The target is the transcription regulator PadR N-terminal domain-containing protein.

Target sequence: MDINERSKFKHLTAFILVLLAEKNYSPREVKKSLLENFPGFTRDMSTVYRCLSSLEKEGLVTVDWYLPDGGAAKKIYSLTEKGWGALYEWKEDIVIRKRNFEVFLKKFENLLEGEK

Starting minibinder sequence: SNRSKNGKRTPAERKQNIKENIPILKAFVDLAEAKIAGASDAELEKLQAKIAELGKGLDEEEVAELVEYIMADGETALPDMRRAVAFLEKLDAQ

All structures and binding effects described here are computed rather than measured.

The first variant combines Tyr69→Trp in the binder's helix 3 with Phe87→Tyr in helix 4. Tyr69 rests against target Ser46 and Tyr49, and Phe87 against target Trp65, Tyr66 and Ala73. Once these edits are made, the predicted interaction is undermined, and the starting design remains the running best. The variant cannot be placed reliably, and neither edit can be blamed alone.

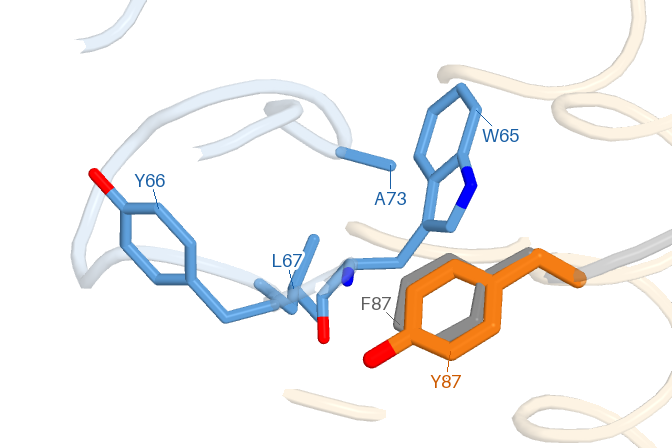
Phe87→Tyr overlaid on the earlier pose, with the old side chain gray, the new one orange and target Trp65, Tyr66, Leu67 and Ala73 blue. These views use one predicted model apiece and draw its polar contacts as dashes; a bond that most other predictions lack is treated as absent in the text.

Leu66→Val and Glu68→Asp shorten two helix 3 side chains, of which Leu66 contacts target Tyr49 and Glu68 only grazes target Ser46. The pair compromises predicted affinity. No dependable pose emerges, although shorter reach and lower helix propensity could both contribute.

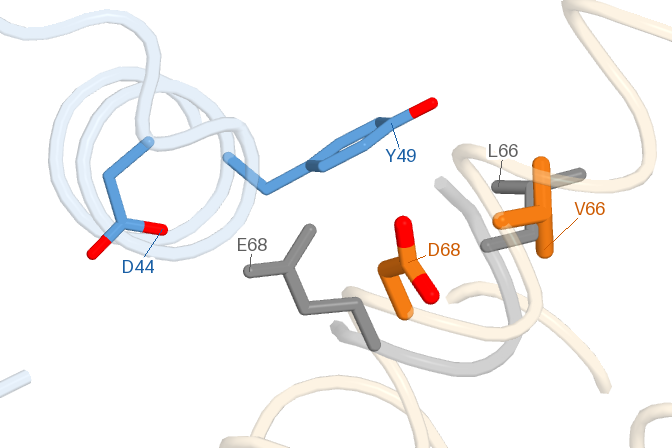
Leu66→Val and Glu68→Asp, with target Asp44 and Tyr49.

Asp80→Trp replaces a helix 4 carboxylate that forms a salt bridge with target Lys75. Modelled binding after this edit is weaker. The new geometry is uncertain, but a bulky, neutral indole cannot maintain the charge pair, which may explain the loss.

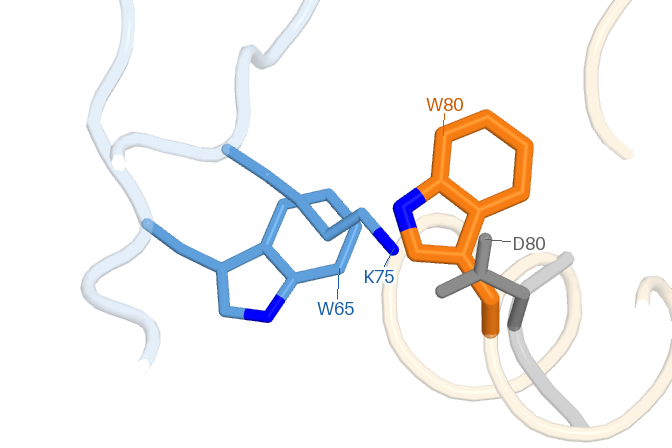
Asp80→Trp overlaid on the earlier pose, with target Trp65 and Lys75.

Ala72→Gln alters a helix 3 residue that brushes target Ser46 and Arg50, while Asp80→Glu lengthens the partner of target Lys75. The computed outcome is a destabilized complex. The charge is retained, and without a trustworthy pose the cause remains unresolved.

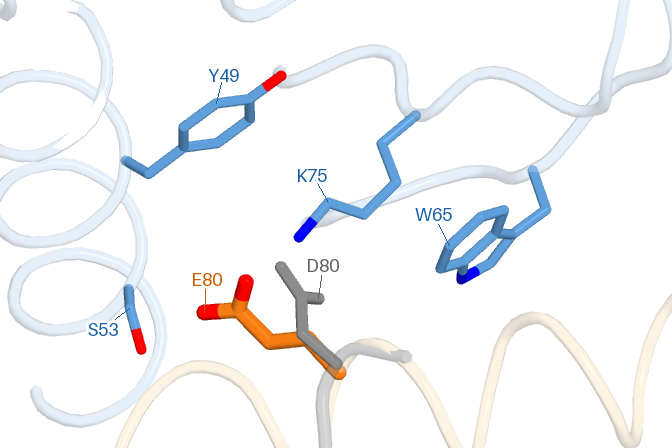
Asp80→Glu overlaid on the earlier pose, with target Tyr49, Ser53, Trp65 and Lys75.

Asn21→Leu changes a helix 1 residue lying against Ala72 in a target loop. In short, binding is expected to worsen. The leucine's contacts cannot be assigned, but its similar size suggests that the amide's polarity matters here.

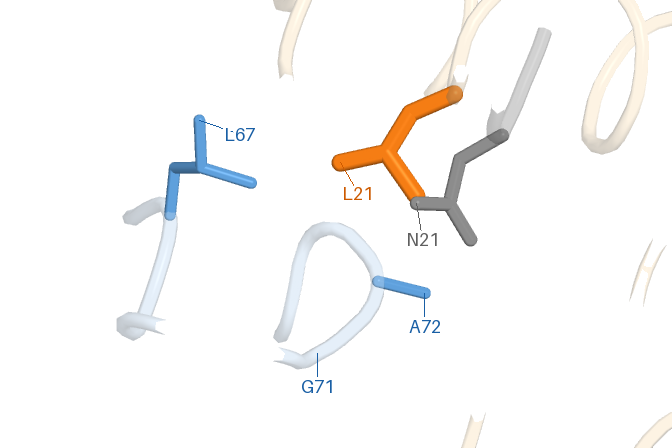
Asn21→Leu, with target Leu67, Gly71 and Ala72.

Phe87→Arg puts a charge in place of the binder ring that meets target Trp65, Tyr66 and Ala73. In this variant, the predicted interaction is weakened. No pose is well defined; arginine is presumably a poor match for this largely nonpolar surface.

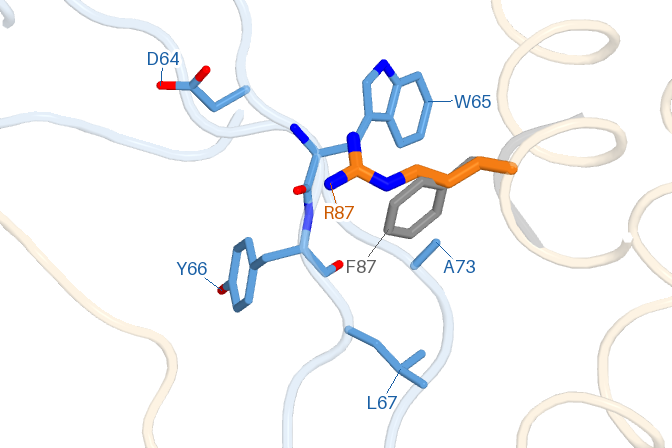
Phe87→Arg overlaid on the earlier pose, with target Trp65, Tyr66, Leu67 and Ala73.

Arg9→Leu and Leu25→Phe come together. Arg9, in a binder loop, skims target Asp69, Gly70 and Gly71, whereas Leu25 in helix 1 has no consistent contact. Once both edits are made, the modelled interaction is greatly strengthened, and this variant becomes the running best. Leu9 lies against target Asp69, and Phe25 reaches target Ala72 and Ala73. Binder Asn21 gains a hydrogen bond to the target's Gly71 backbone, and binder Leu58 now meets target Gly71 and Ala72. The larger ring plausibly fills a gap beside the target loop, though the two edits' contributions cannot be separated.

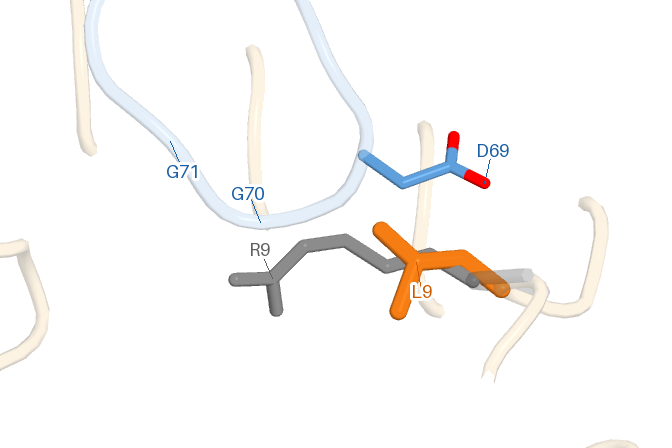
Arg9→Leu, with target Asp69, Gly70 and Gly71.

Arg14→Met and Asn21→Met both fall in helix 1. Arg14 forms a salt bridge with target Asp69, touches target Leu67 and hydrogen-bonds to its backbone; Asn21 bonds to the target backbone at Gly71 and Ala73. The edits severely compromise predicted affinity. No reliable pose results, but methionine can reproduce none of these polar interactions, a likely source of the loss.

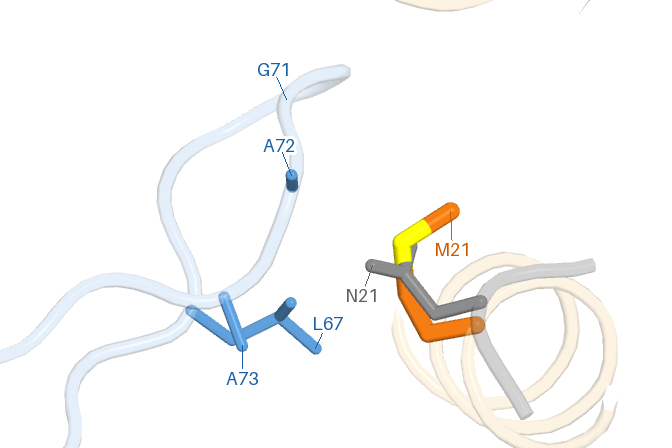
Asn21→Met, with target Leu67, Gly71, Ala72 and Ala73.

Arg83→Ser shortens a helix 4 residue that pairs with target Glu56, leans on target Trp65 and sits near the like charge of target Lys75. Computed binding afterwards is about the same, and the edit is not kept. Ser83 hydrogen-bonds to target Trp65, which, with reduced repulsion, may offset the lost salt bridge.

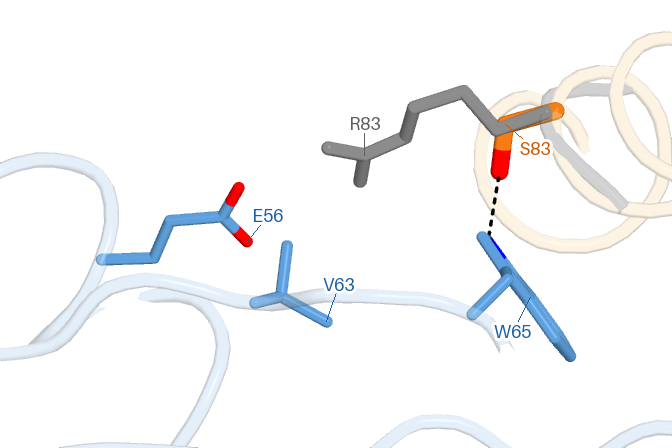
Arg83→Ser, with target Glu56, Val63 and Trp65.

Tyr69→Trp is next paired with Leu91→Lys. Tyr69 contacts target Tyr49, and Leu91 in helix 4 contacts target Leu67. The predicted outcome is a less stable complex. Trp69 retains its partner, but Lys91 makes no lasting contact, and target Leu67 also loses its hydrogen bond from binder Arg14 and its packing with binder Leu88. This suggests disruption around Leu67, although a cost from the tryptophan cannot be excluded.

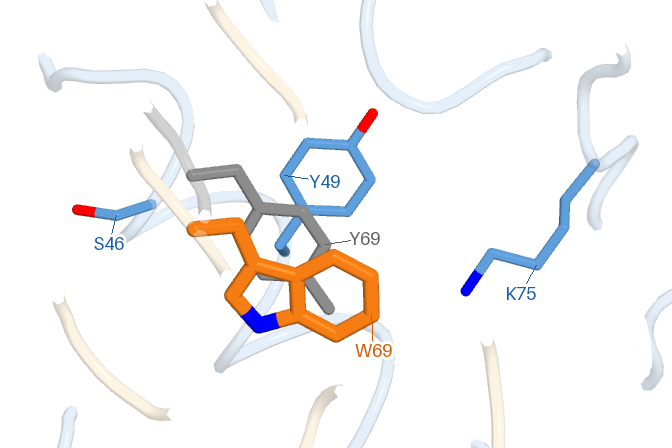
Tyr69→Trp, with target Ser46, Tyr49 and Lys75.

Glu65→Gln neutralizes a helix 3 residue salt-bridged to target Arg28. In brief, little change in binding is expected, and the running best stands. Gln65 hydrogen-bonds to that arginine and touches target Met45, while binder Asn17 gains a bond to the target's Gly70 backbone. These gains may balance the missing charge and the packing lost at binder Leu58 and Glu61.

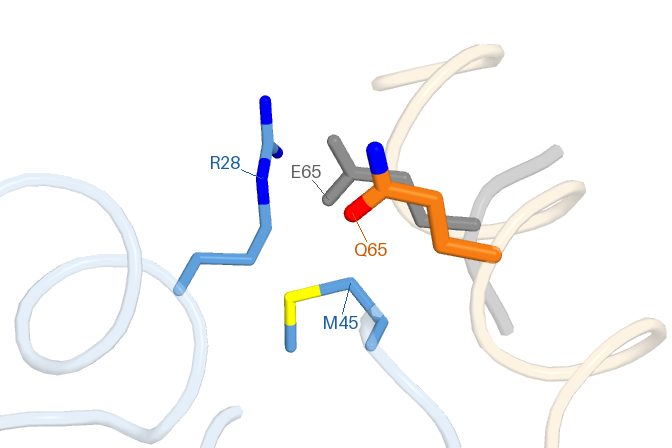
Glu65→Gln, with target Arg28 and Met45.

Glu62→Asp shortens a helix 3 residue bridging target Arg28 and Lys74, and Ala84→Ser adds a hydroxyl where helix 4 meets target Trp65. In this variant, the modelled interaction is greatly weakened. Both salt bridges and the Trp65 contact survive, but Asp62 no longer packs against Arg28, and target Leu67 loses its hydrogen bond from binder Arg14 and its contact with binder Phe87. The interface may shift, though the local contacts hardly explain so large a loss.

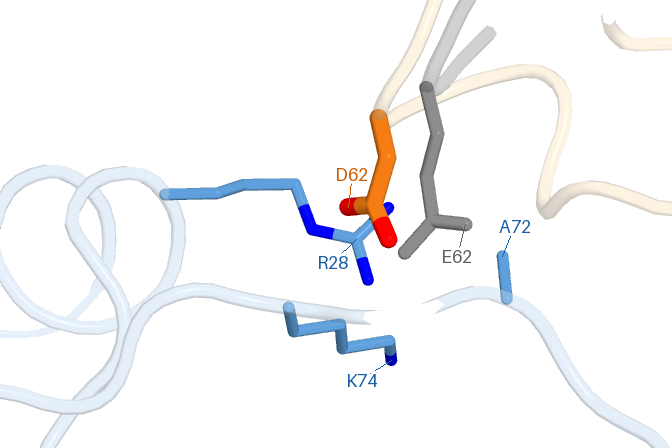
Glu62→Asp, with target Arg28, Ala72 and Lys74.

Ala84→Gly removes the binder methyl group resting on target Trp65. Once it is made, the predicted interaction is strengthened, and the edit joins the running best. Gly84 scarcely reaches Trp65, but binder Phe25 now packs against that indole. The extra room may let the rings meet, apparently outweighing the loss of binder Glu62's salt bridge to target Arg28.

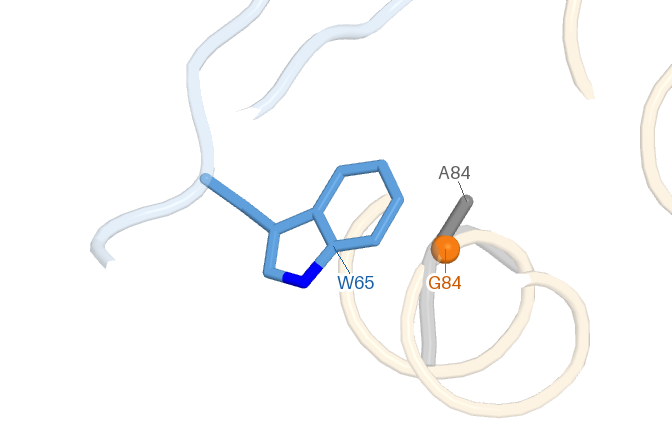
Ala84→Gly, with target Trp65.

Phe25→Tyr adds a hydroxyl to the binder ring contacting target Trp65 and Ala73. The edit leaves predicted affinity essentially intact and is not carried forward. Tyr25 keeps both contacts and hydrogen-bonds to the Ala73 backbone, a gain perhaps cancelled by the cost of stripping water from the hydroxyl.

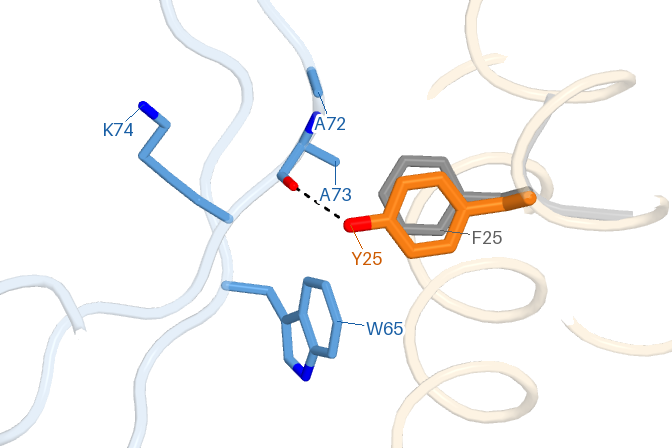
Phe25→Tyr, with target Trp65, Ala72, Ala73 and Lys74.

Leu58→Val trims a binder loop residue touching target Gly71 and Ala72, while Glu62→Tyr replaces the salt-bridge partner of target Lys74. Computed binding after these edits is stronger, and both enter the running best. Val58 keeps its contacts, and Tyr62 lies along target Ala72, Ala73 and Lys74, hydrogen-bonding to the Ala73 backbone. Binder Asp59 and Glu61 give up their bridges to target Arg28, but Asp59 takes over Lys74, and binder Glu65 hydrogen-bonds to target Tyr49. Broader coverage of the target loop may explain the gain, though neither edit is tested alone.

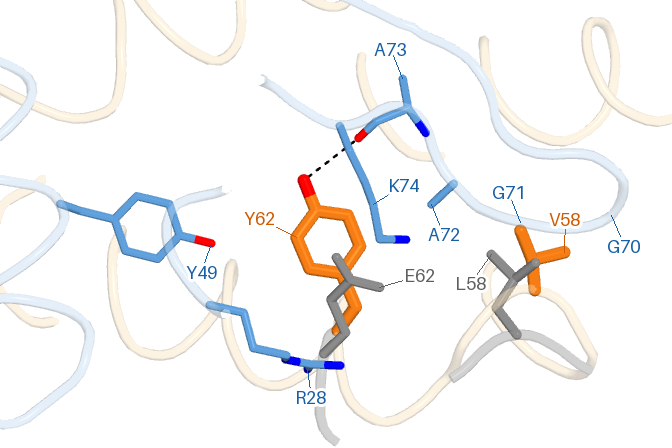
Glu62→Tyr and Leu58→Val, with target Arg28, Tyr49 and Gly70 through Lys74.

Gly57→Ala, at a binder loop position just grazing target Gly70, accompanies Phe87→Gly, where the ring spans target Trp65, Tyr66, Leu67 and Ala73. The modelled outcome is a strongly destabilized complex. Neither new residue holds a contact, and binder Asn17, Arg83 and Leu88 also lose interactions. A cavity left by the ring is the likelier cause, but the alanine may contribute.

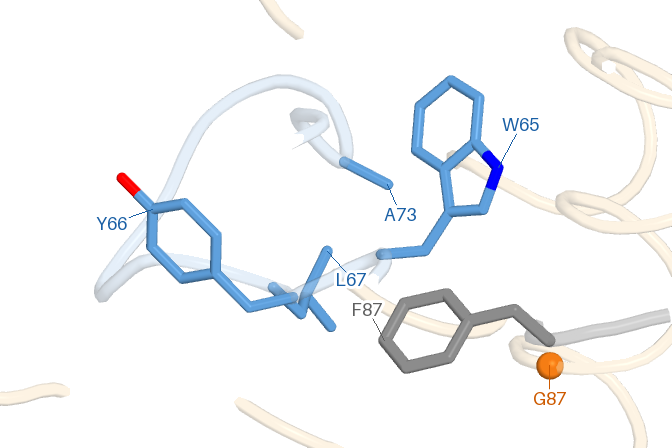
Phe87→Gly, with target Trp65, Tyr66, Leu67 and Ala73.

Arg14→Phe exchanges the helix 1 partner of target Asp69 for an aromatic ring. Put briefly, binding is expected to stay about the same, so the running best is retained. Phe14 settles against target Leu67, and binder Asp59 engages target Gly71 and Ala72. These contacts may compensate for the salt bridge and for interactions lost at binder Asn17 and Val58.

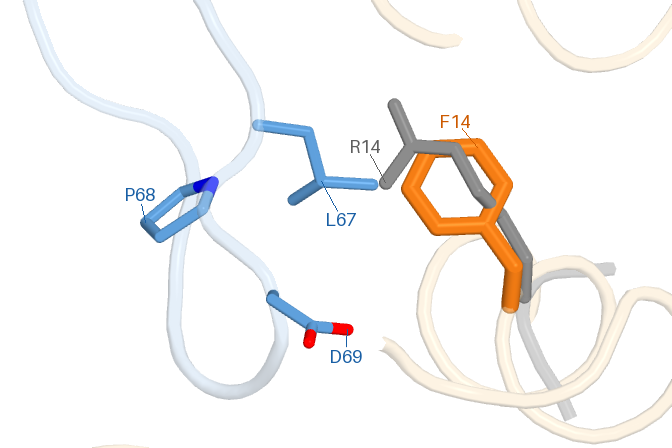
Arg14→Phe, with target Leu67, Pro68 and Asp69.

The overall best design carries Arg9→Leu, Leu25→Phe, Leu58→Val, Glu62→Tyr and Ala84→Gly. Its interface is modelled with confidence, and it is predicted to bind far better than the start.

Final sequence: SNRSKNGKLTPAERKQNIKENIPIFKAFVDLAEAKIAGASDAELEKLQAKIAELGKGVDEEYVAELVEYIMADGETALPDMRRGVAFLEKLDAQ

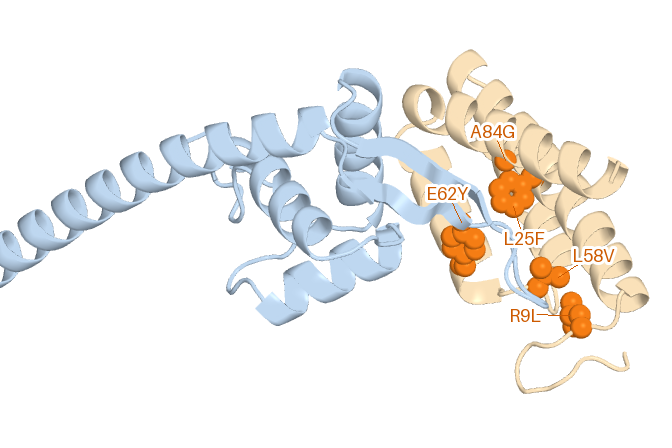
The final complex, with the target pale blue, the binder pale orange and side chains that differ from the start as orange spheres.

The predictions favor a binder that encloses the target's strand and loop from Trp65 to Lys74 with nonpolar packing and hydrogen bonds to the backbone. Aromatic rings at binder positions 25, 62 and 87 cover this segment, glycine at 84 appears to leave room for target Trp65, and binder Ile18 and Leu91 cover target Leu67. Binder Asn17 and Asn21 supply amides suited to the loop's exposed backbone. Beyond it, binder Leu66 and Tyr69 meet target Tyr49, and binder Asp80 pairs with target Lys75.

Salt bridges from binder positions 14, 65 and 83 seem exchangeable when other contacts replace them. The predictions disfavor leucine at 21, tryptophan at 80 and arginine at 87. On the less certain evidence of paired edits, they also argue against other replacements of binder Phe87, tryptophan at 69, lysine at 91, serine at 84 and shortened side chains at 62 or 66.